# Fitting a minibinder to an SCP-2 family protein

The surface this binder covers is mostly helical, with aromatic and aliphatic side chains lying among small polar residues and lysines. It belongs to an SCP-2 sterol transfer family protein from a Gammaproteobacteria bacterium. Nobody has measured binding here, and every structure and outcome is a computer prediction.

Target sequence: MLNLFGNDWMSKYKDEWNKDPYLAKKLNEIKFTSTIGYGFPDEPRPRACIVIKNGYVVEAGNYTGQPLNWDLRAKQTHWEEWINREVSSTGLGLAWSTGKLKFIKGDYKEMIKSPAMSSPFIKSFSAMSRIS

Starting binder, 67 residues: PTEEELYAMLQRALERIRRFKRSGNEDKDELDELVLEFFRIYSDYSDLTKDPEKFRKALEELARIAS

This is the structural model for those sequences.
């Protein structure tokens, strides 16, 4: 089993993201360009990040100081829960509102204003479940 | 909108979800939109409330009926 947010895990996440038409292709339609960090609470930096250009991940791996638009933190047990089950709009909203998923950077409120962004954001968690 | 108005909106959004679930409707896209509307209102209310217990109770009820 690959270590969560390790380099090999992140490489597979990039592949799953880029091949998913409900994720990369949908984000391509809005030319989504952003950098997303992933990690655990109470650490000063995320463990890993992906760099997205026009919907597609062009870089994925250890965080090395890349400027971030999003920085998502949760306990490993919460990440594993979401990876093992399909995340719904209810599940993500509850995670945010109860503090299980922390947005150190980025704004959940802005994400949910547009279906063009909220749907693929939720699908990005589903892509994690396809990594072994 | 005032805190009272946001609370009333939140309760109406929650009631729409309740009715959807009671109807036996299984349209996931429709449920997702109802839930996203709840969280749009909730996010505005969470910034203004002086009564966080109302807030927590609304989330607990959502978790019960929509999960």
């Amino acid at each position: 089993m690959l270590n969560l947010f390790g380099n090999d895990w992140m490489s597979k996440y990039k592949d799953e993201w880029n091949k998913d038409p409900y994720l990369a292709k949908k984000l391509n339609e809005i030319k989504f360009t952003s950098t997303i960090g992933y990690g655990f609470p109470d650490e000063p930096r995320p463990r890993a990040c992906i760099v997205i250009k026009n919907g597609y991940v062009v870089e994925a791996g250890n965080y090395t100081g890349q400027p971030l638009n999003w920085d998502l933190r949760a306990k490993q047990t919460h990440w594993e829960e979401w990876i093992n089950r399909e995340v719904s709009s209810t599940g993500l909203g509850l995670a945010w509102s109860t503090g299980k998923l922390k947005f150190i950077k980025g704004d959940y409120k802005e994400m949910i204003k547009s279906p063009a962004m909220s749907s693929p954001f939720i699908k990005s968690f589903s892509a994690m479940s396809r990594i072994s | 909108p005032t805190e009272e108005e946001l609370y009333a909106m939140l309760q109406r959004a929650l009631e729409r979800i309740r009715r959807f679930k009671r109807s036996g409707n299984e349209d996931k896209d429709e449920l997702d939109e109802l839930v996203l509307e709840f969280f749009r209102i909730y996010s505005d209310y969470s910034d203004l409330t002086k009564d966080p217990e109302k807030f927590r109770k609304a989330l607990e009820e959502l978790a019960r009926i929509a999960s």

The binder lays its second helix across the target, from S89 to I112, while its third helix meets the target's T90, L94 and S97. Each trial changes the binder and compares it with the baseline, the best design so far.

## Trial 1: D32E

Problem: Does D32E undermine what the baseline already does well?

Solution: No, it is predicted to keep pace. On helix 2, D32 rests against the target's S89 and hydrogen-bonds to it. The longer glutamate loses that bond and only grazes the target's S89, S119 and I122, so the bond appears dispensable. The baseline stays.

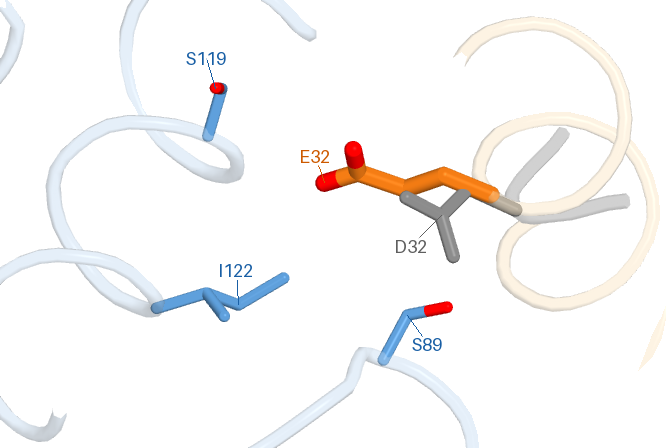
D32E beside the target's S89, S119 and I122, with the old side chain gray, the new one orange and target residues blue. Throughout, dashed lines are the polar contacts of just the one model drawn; the text follows the consensus of the predictions, so the two can differ.

## Trial 2: F55R

Problem: Were the binder to carry F55R, how would it fare?

Solution: Likely better than the baseline. Neither phenylalanine nor arginine at this helix 3 position touches the target consistently, so the contacts don't explain the gain. F55R is carried forward.

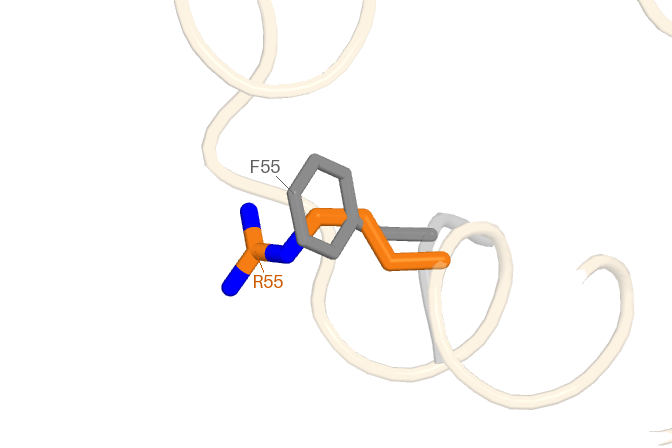
F55R, with no target residue near enough to draw.

## Trial 3: D32Y

Problem: Quick check on D32Y: gain, loss, or wash?

Solution: A large predicted loss. Tyrosine gives up the hydrogen bond to the target's S89, though it lies against S89, S119 and I122 and bonds to the backbone of S118 and S119. Glutamate loses the same bond harmlessly, so the ring's bulk is the likelier problem. D32 stays.

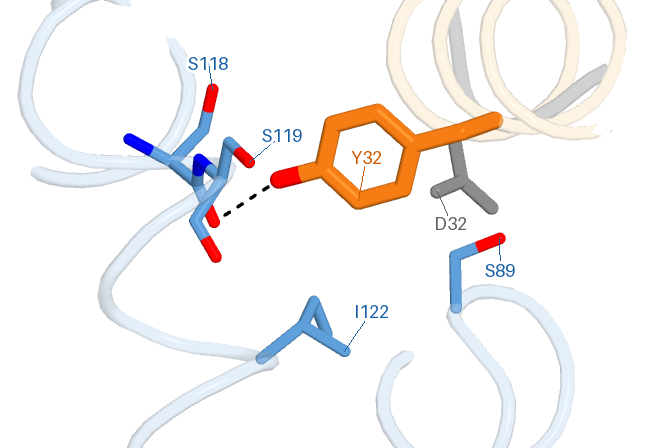
D32Y with the target's S89, S118, S119 and I122.

## Trial 4: K28E

Problem: How does K28E compare with the baseline?

Solution: About equally, by prediction. This reverses a charge on helix 2, but neither side chain makes lasting contact with the target, which may be why it matters so little. The baseline keeps K28.

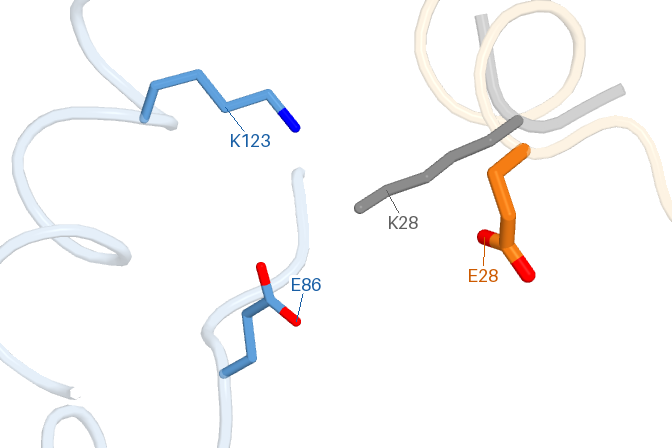
K28E with the target's E86 and K123.

## Trial 5: F39V

Problem: Would ordering F39V get me a better binder?

Solution: No, a far worse one is expected. F39, on helix 2, nestles against the target's G93, L94, W96 and Y108. Glycine has no side chain, which plausibly leaves room for a ring that short, branched valine cannot fill. The variant has no reliably predicted placement, and F39 stays.

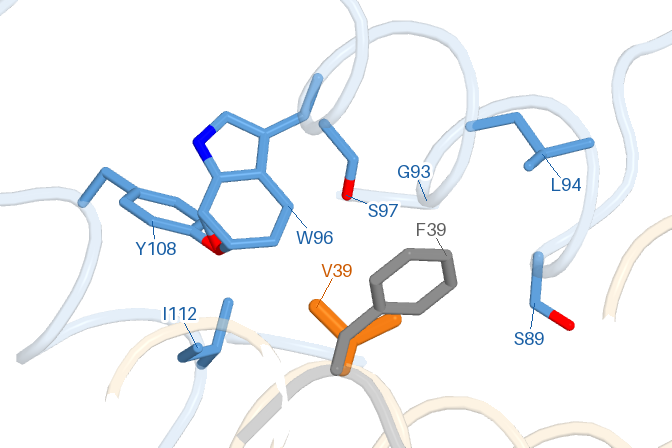
F39V with the target's S89, G93, L94, W96, S97, Y108 and I112.

## Trial 6: Y42F

Problem: Does Y42F undercut the baseline?

Solution: No, it holds level in the prediction. Both rings sit against the target's W96 and S97, suggesting that this helix 2 position can do without its hydroxyl. The binder's R55 also picks up a hydrogen bond to the backbone of S97, with no net benefit. Y42 stays.

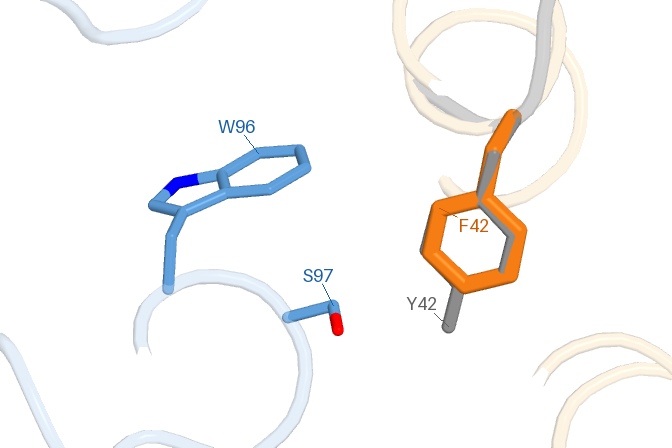
Y42F with the target's W96 and S97.

## Trial 7: R40Q+L62N+A63N

Problem: How would the binder fare with R40Q+L62N+A63N?

Solution: Likely far worse than the baseline. On helix 2, Q40 preserves arginine's packing and backbone hydrogen bond with the target's I112. On helix 3, N62 only brushes the target's T90, where leucine sat snugly, while N63 presses closer to L94 than alanine did. The binder's F39 also loses touch with W96.

Polar amides may be poor partners for this partly greasy patch, but no single change can be blamed. None is kept.

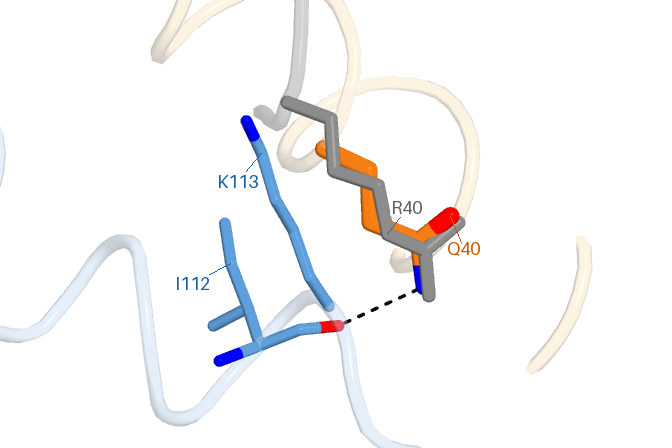
R40Q with the target's I112 and K113.

## Trial 8: S43A+D47K+L62F

Problem: Is S43A+D47K+L62F a gain, a loss, or a wash?

Solution: A predicted gain. On helix 2, A43 keeps serine's contacts with the target's W96 and K109. Reversing the charge at 47 trades a salt bridge to the target's K109 for one to D107, in a loop. On helix 3, F62 covers both T90 and L94, where leucine reached only T90. Meanwhile the binder's F39 slips off Y108, and its L59 off L94.

Broader nonpolar coverage and the new charge pairing are both plausible causes, and this trial cannot separate them. All three changes enter the baseline.

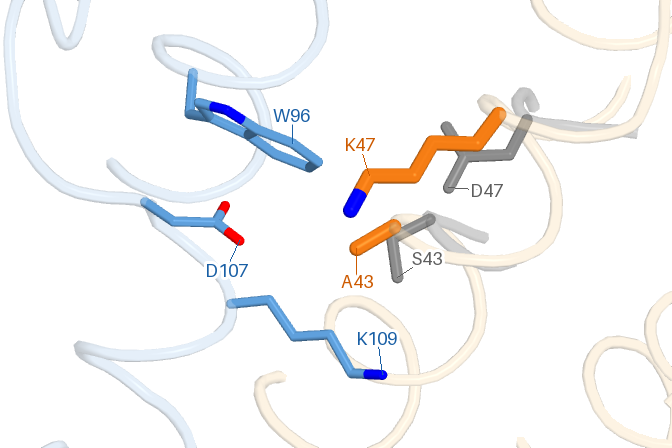
S43A and D47K with the target's W96, D107 and K109.

## Trial 9: A43E

Problem: Briefly, how does A43E measure up?

Solution: It is predicted to fare far worse. Glutamate still touches the target's W96 and K109 and adds a hydrogen bond to the K109 backbone, while the binder's F39 regains Y108. But the new negative charge sits close to the target's D107, and repulsion probably outweighs those additions. A43 stays.

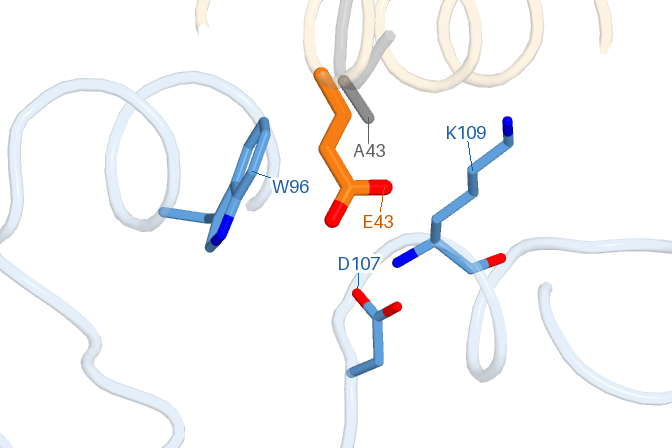
A43E with the target's W96, D107 and K109.

## Trial 10: F39Y

Problem: Would F39Y be a better binder to order?

Solution: No, it is computed to be far worse. In this baseline, F39 contacts the target's G93, L94, W96 and S97. Tyrosine keeps G93 and W96 and reaches Y108, but loses its packing against L94 and S97, hydrogen-bonding to the L94 backbone instead. The site seems too closely fitted to take an added hydroxyl. F39 stays.

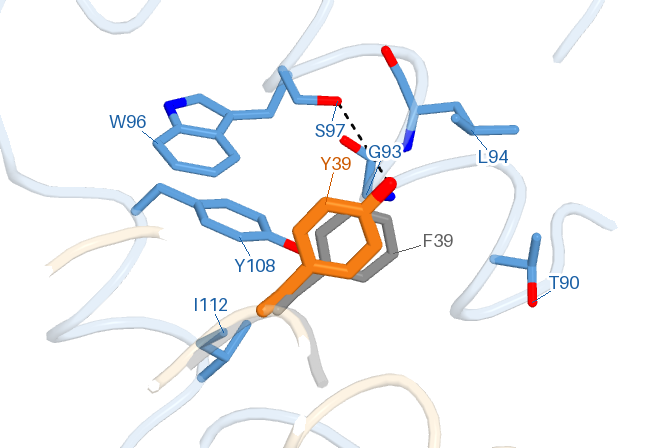
F39Y with the target's T90, G93, L94, W96, S97, Y108 and I112.

## Trial 11: F39I+A43E+K47R

Problem: Does F39I+A43E+K47R undermine the baseline's strengths?

Solution: Yes, severely, according to the prediction. The binder finds no dependable position, so its new contacts cannot be read. Isoleucine replaces the ring over the target's G93, glutamate replaces the alanine against W96 and K109, and arginine replaces the lysine paired with D107. A43E is already costly alone, so this says little about the other two. The baseline stands.

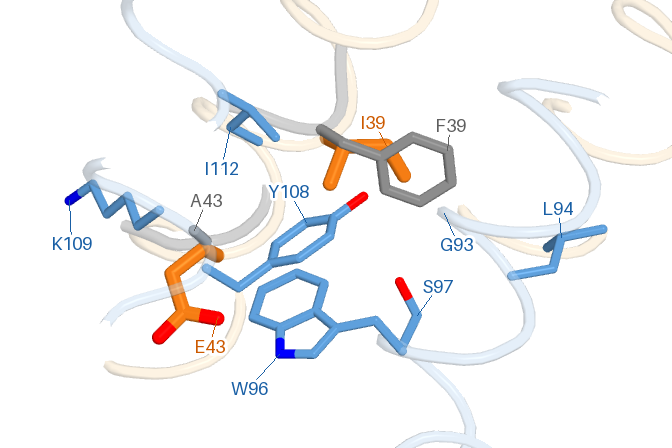
F39I and A43E with the target's G93, L94, W96, S97, Y108, K109 and I112.

## Trial 12: F62Y

Problem: If the binder carried F62Y, how would it do?

Solution: Likely worse than the baseline. Tyrosine retains the contacts with the target's T90 and L94 and adds a hydrogen bond to T90, but the binder's F39 loses W96. Accommodating the hydroxyl may nudge the binder out of its best fit. F62 stays.

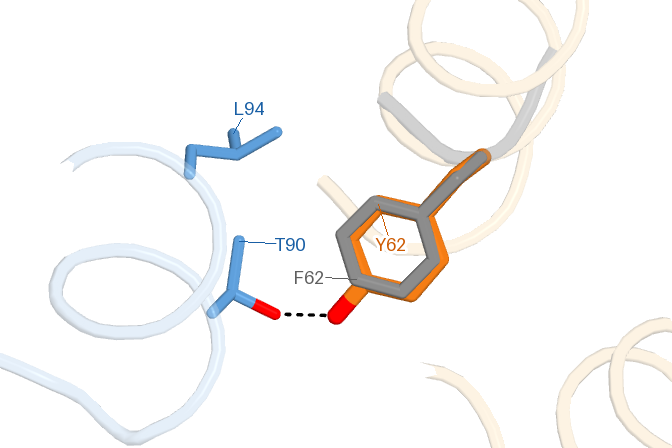
F62Y with the target's T90 and L94.

## Trial 13: D32S

Problem: Quick check on D32S: gain, loss, or wash?

Solution: A computed gain. Serine keeps the hydrogen bond to the target's S89 without aspartate's packing or charge, and the binder's F39 recovers its contact with Y108. With glutamate level and tyrosine far worse, a small, neutral side chain here may let helix 2 settle more comfortably. D32S joins the baseline.

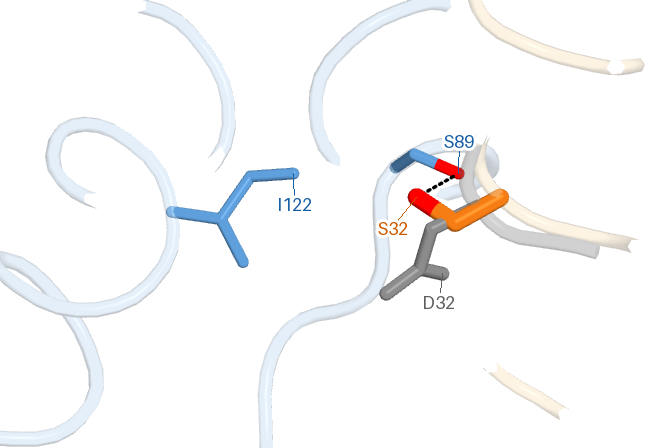
D32S with the target's S89 and I122.

## Trial 14: L36T+F62L+A66L

Problem: In short, how does L36T+F62L+A66L fare?

Solution: Far worse in the prediction, which cannot place the binder with any certainty. In the baseline, L36 on helix 2 spans the target's S89 and I112. On helix 3, F62 covers T90 and L94, and A66 just skims T90. Shrinking the first two may remove nonpolar support, and enlarging the third may crowd T90, but their effects are entangled. All are dropped.

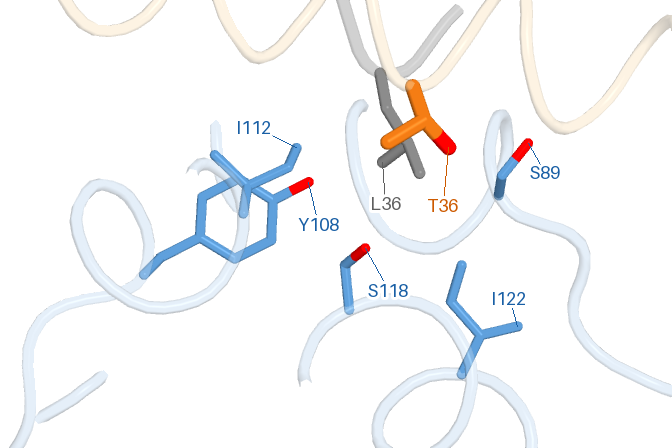
L36T with the target's S89, Y108, I112, S118 and I122.

## Trial 15: E33W

Problem: Would ordering E33W improve on the binder I have?

Solution: No, expect a worse one. Glutamate and tryptophan at this helix 2 position both lean on the target's P115. Aromatic rings often stack well on proline, but this one finds no additional partner, and the contacts leave the decline unexplained. E33 stays.

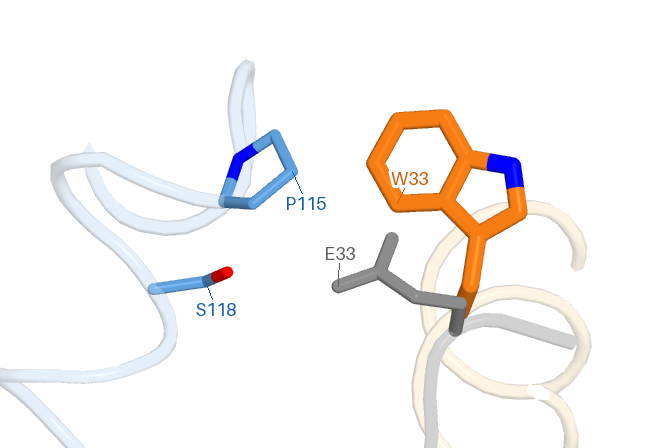
E33W with the target's P115 and S118.

## Trial 16: Y42F+D44S+L59A

Problem: Does Y42F+D44S+L59A erode what the baseline does well?

Solution: Yes, the predicted loss is large, and no trustworthy bound arrangement emerges. In the baseline, D44 on helix 2 lies against the target's K109 and forms a salt bridge that serine cannot make. L59 on helix 3 meets the target's S97, which alanine may be too short to reach. Y42F, facing W96 and S97, makes little difference alone in an earlier baseline, so suspicion falls on the other two or on the combination. None is kept.

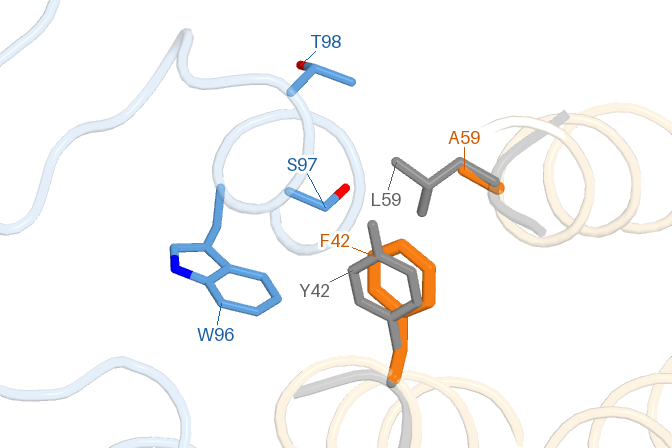
L59A and Y42F, laid onto the earlier design's pose, with the target's W96, S97 and T98.

## Trial 17: F39L

Problem: Were the binder to carry F39L, how would it compare?

Solution: Likely far worse than the baseline. Leucine holds on to the target's G93 and Y108 but loses L94 and W96, and a new contact between the binder's A63 and L94 does not compensate. Taken with valine and tyrosine, this suggests the site needs phenylalanine's particular flat, nonpolar shape. F39 stays.

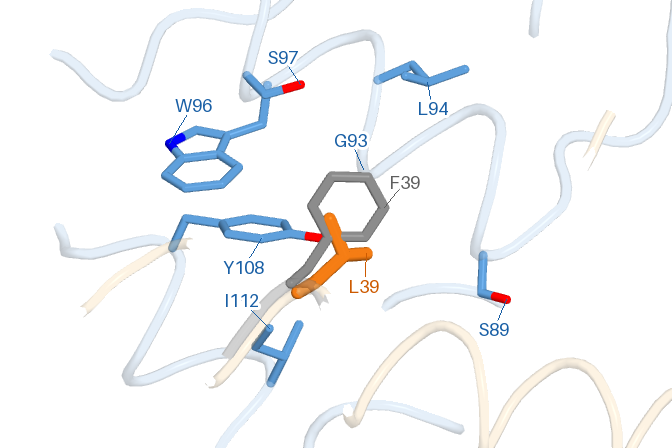
F39L with the target's S89, G93, L94, W96, S97, Y108 and I112.

## The final design

The best design comes from trial 13 and carries D32S+S43A+D47K+F55R+L62F. It is predicted to be far better than the start, with a confidently modelled interface.

Final sequence: PTEEELYAMLQRALERIRRFKRSGNEDKDELSELVLEFFRIYADYSKLTKDPEKRRKALEEFARIAS

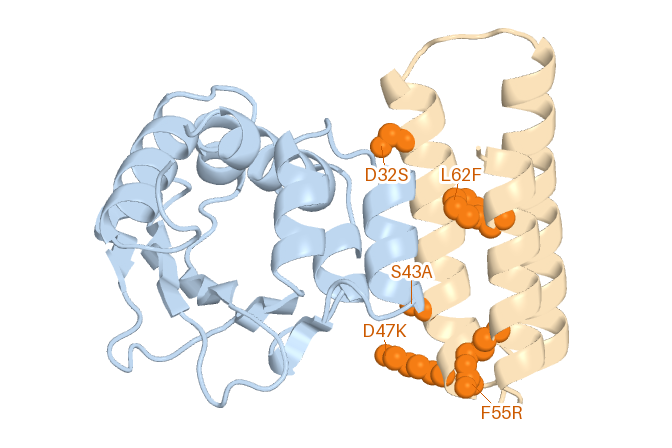
The final complex, with the target pale blue, the binder pale orange and side chains that differ from the start as orange spheres.

## What this target wants

Above all, the predictions favor phenylalanine at binder position 39, against the target's G93, L94, W96 and Y108. Around it, they favor an aromatic ring at 42 for W96 and S97, and phenylalanine over tyrosine at 62 for T90 and L94. The binder's V35, L36 and L59 supply further nonpolar packing, and its R40 bonds to the I112 backbone, though none of these is tested alone.

Toward the edges, the predictions favor a small, neutral hydrogen-bonding residue at 32 for the target's S89, and a small, uncharged one at 43. The binder's D44 pairs with the target's K109. K47 arrives in a helpful group of changes, but its bridge to D107 is not a steady feature of the final model. Arginine at 55 is favored for reasons the contacts don't reveal.

The predictions disfavor bulky rings at 32 and 33, an acid at 43 near the target's D107, smaller aliphatic side chains at 39, and hydroxyls on the rings at 39 and 62. On this surface, an added hydrogen bond appears to be worth less than a good fit.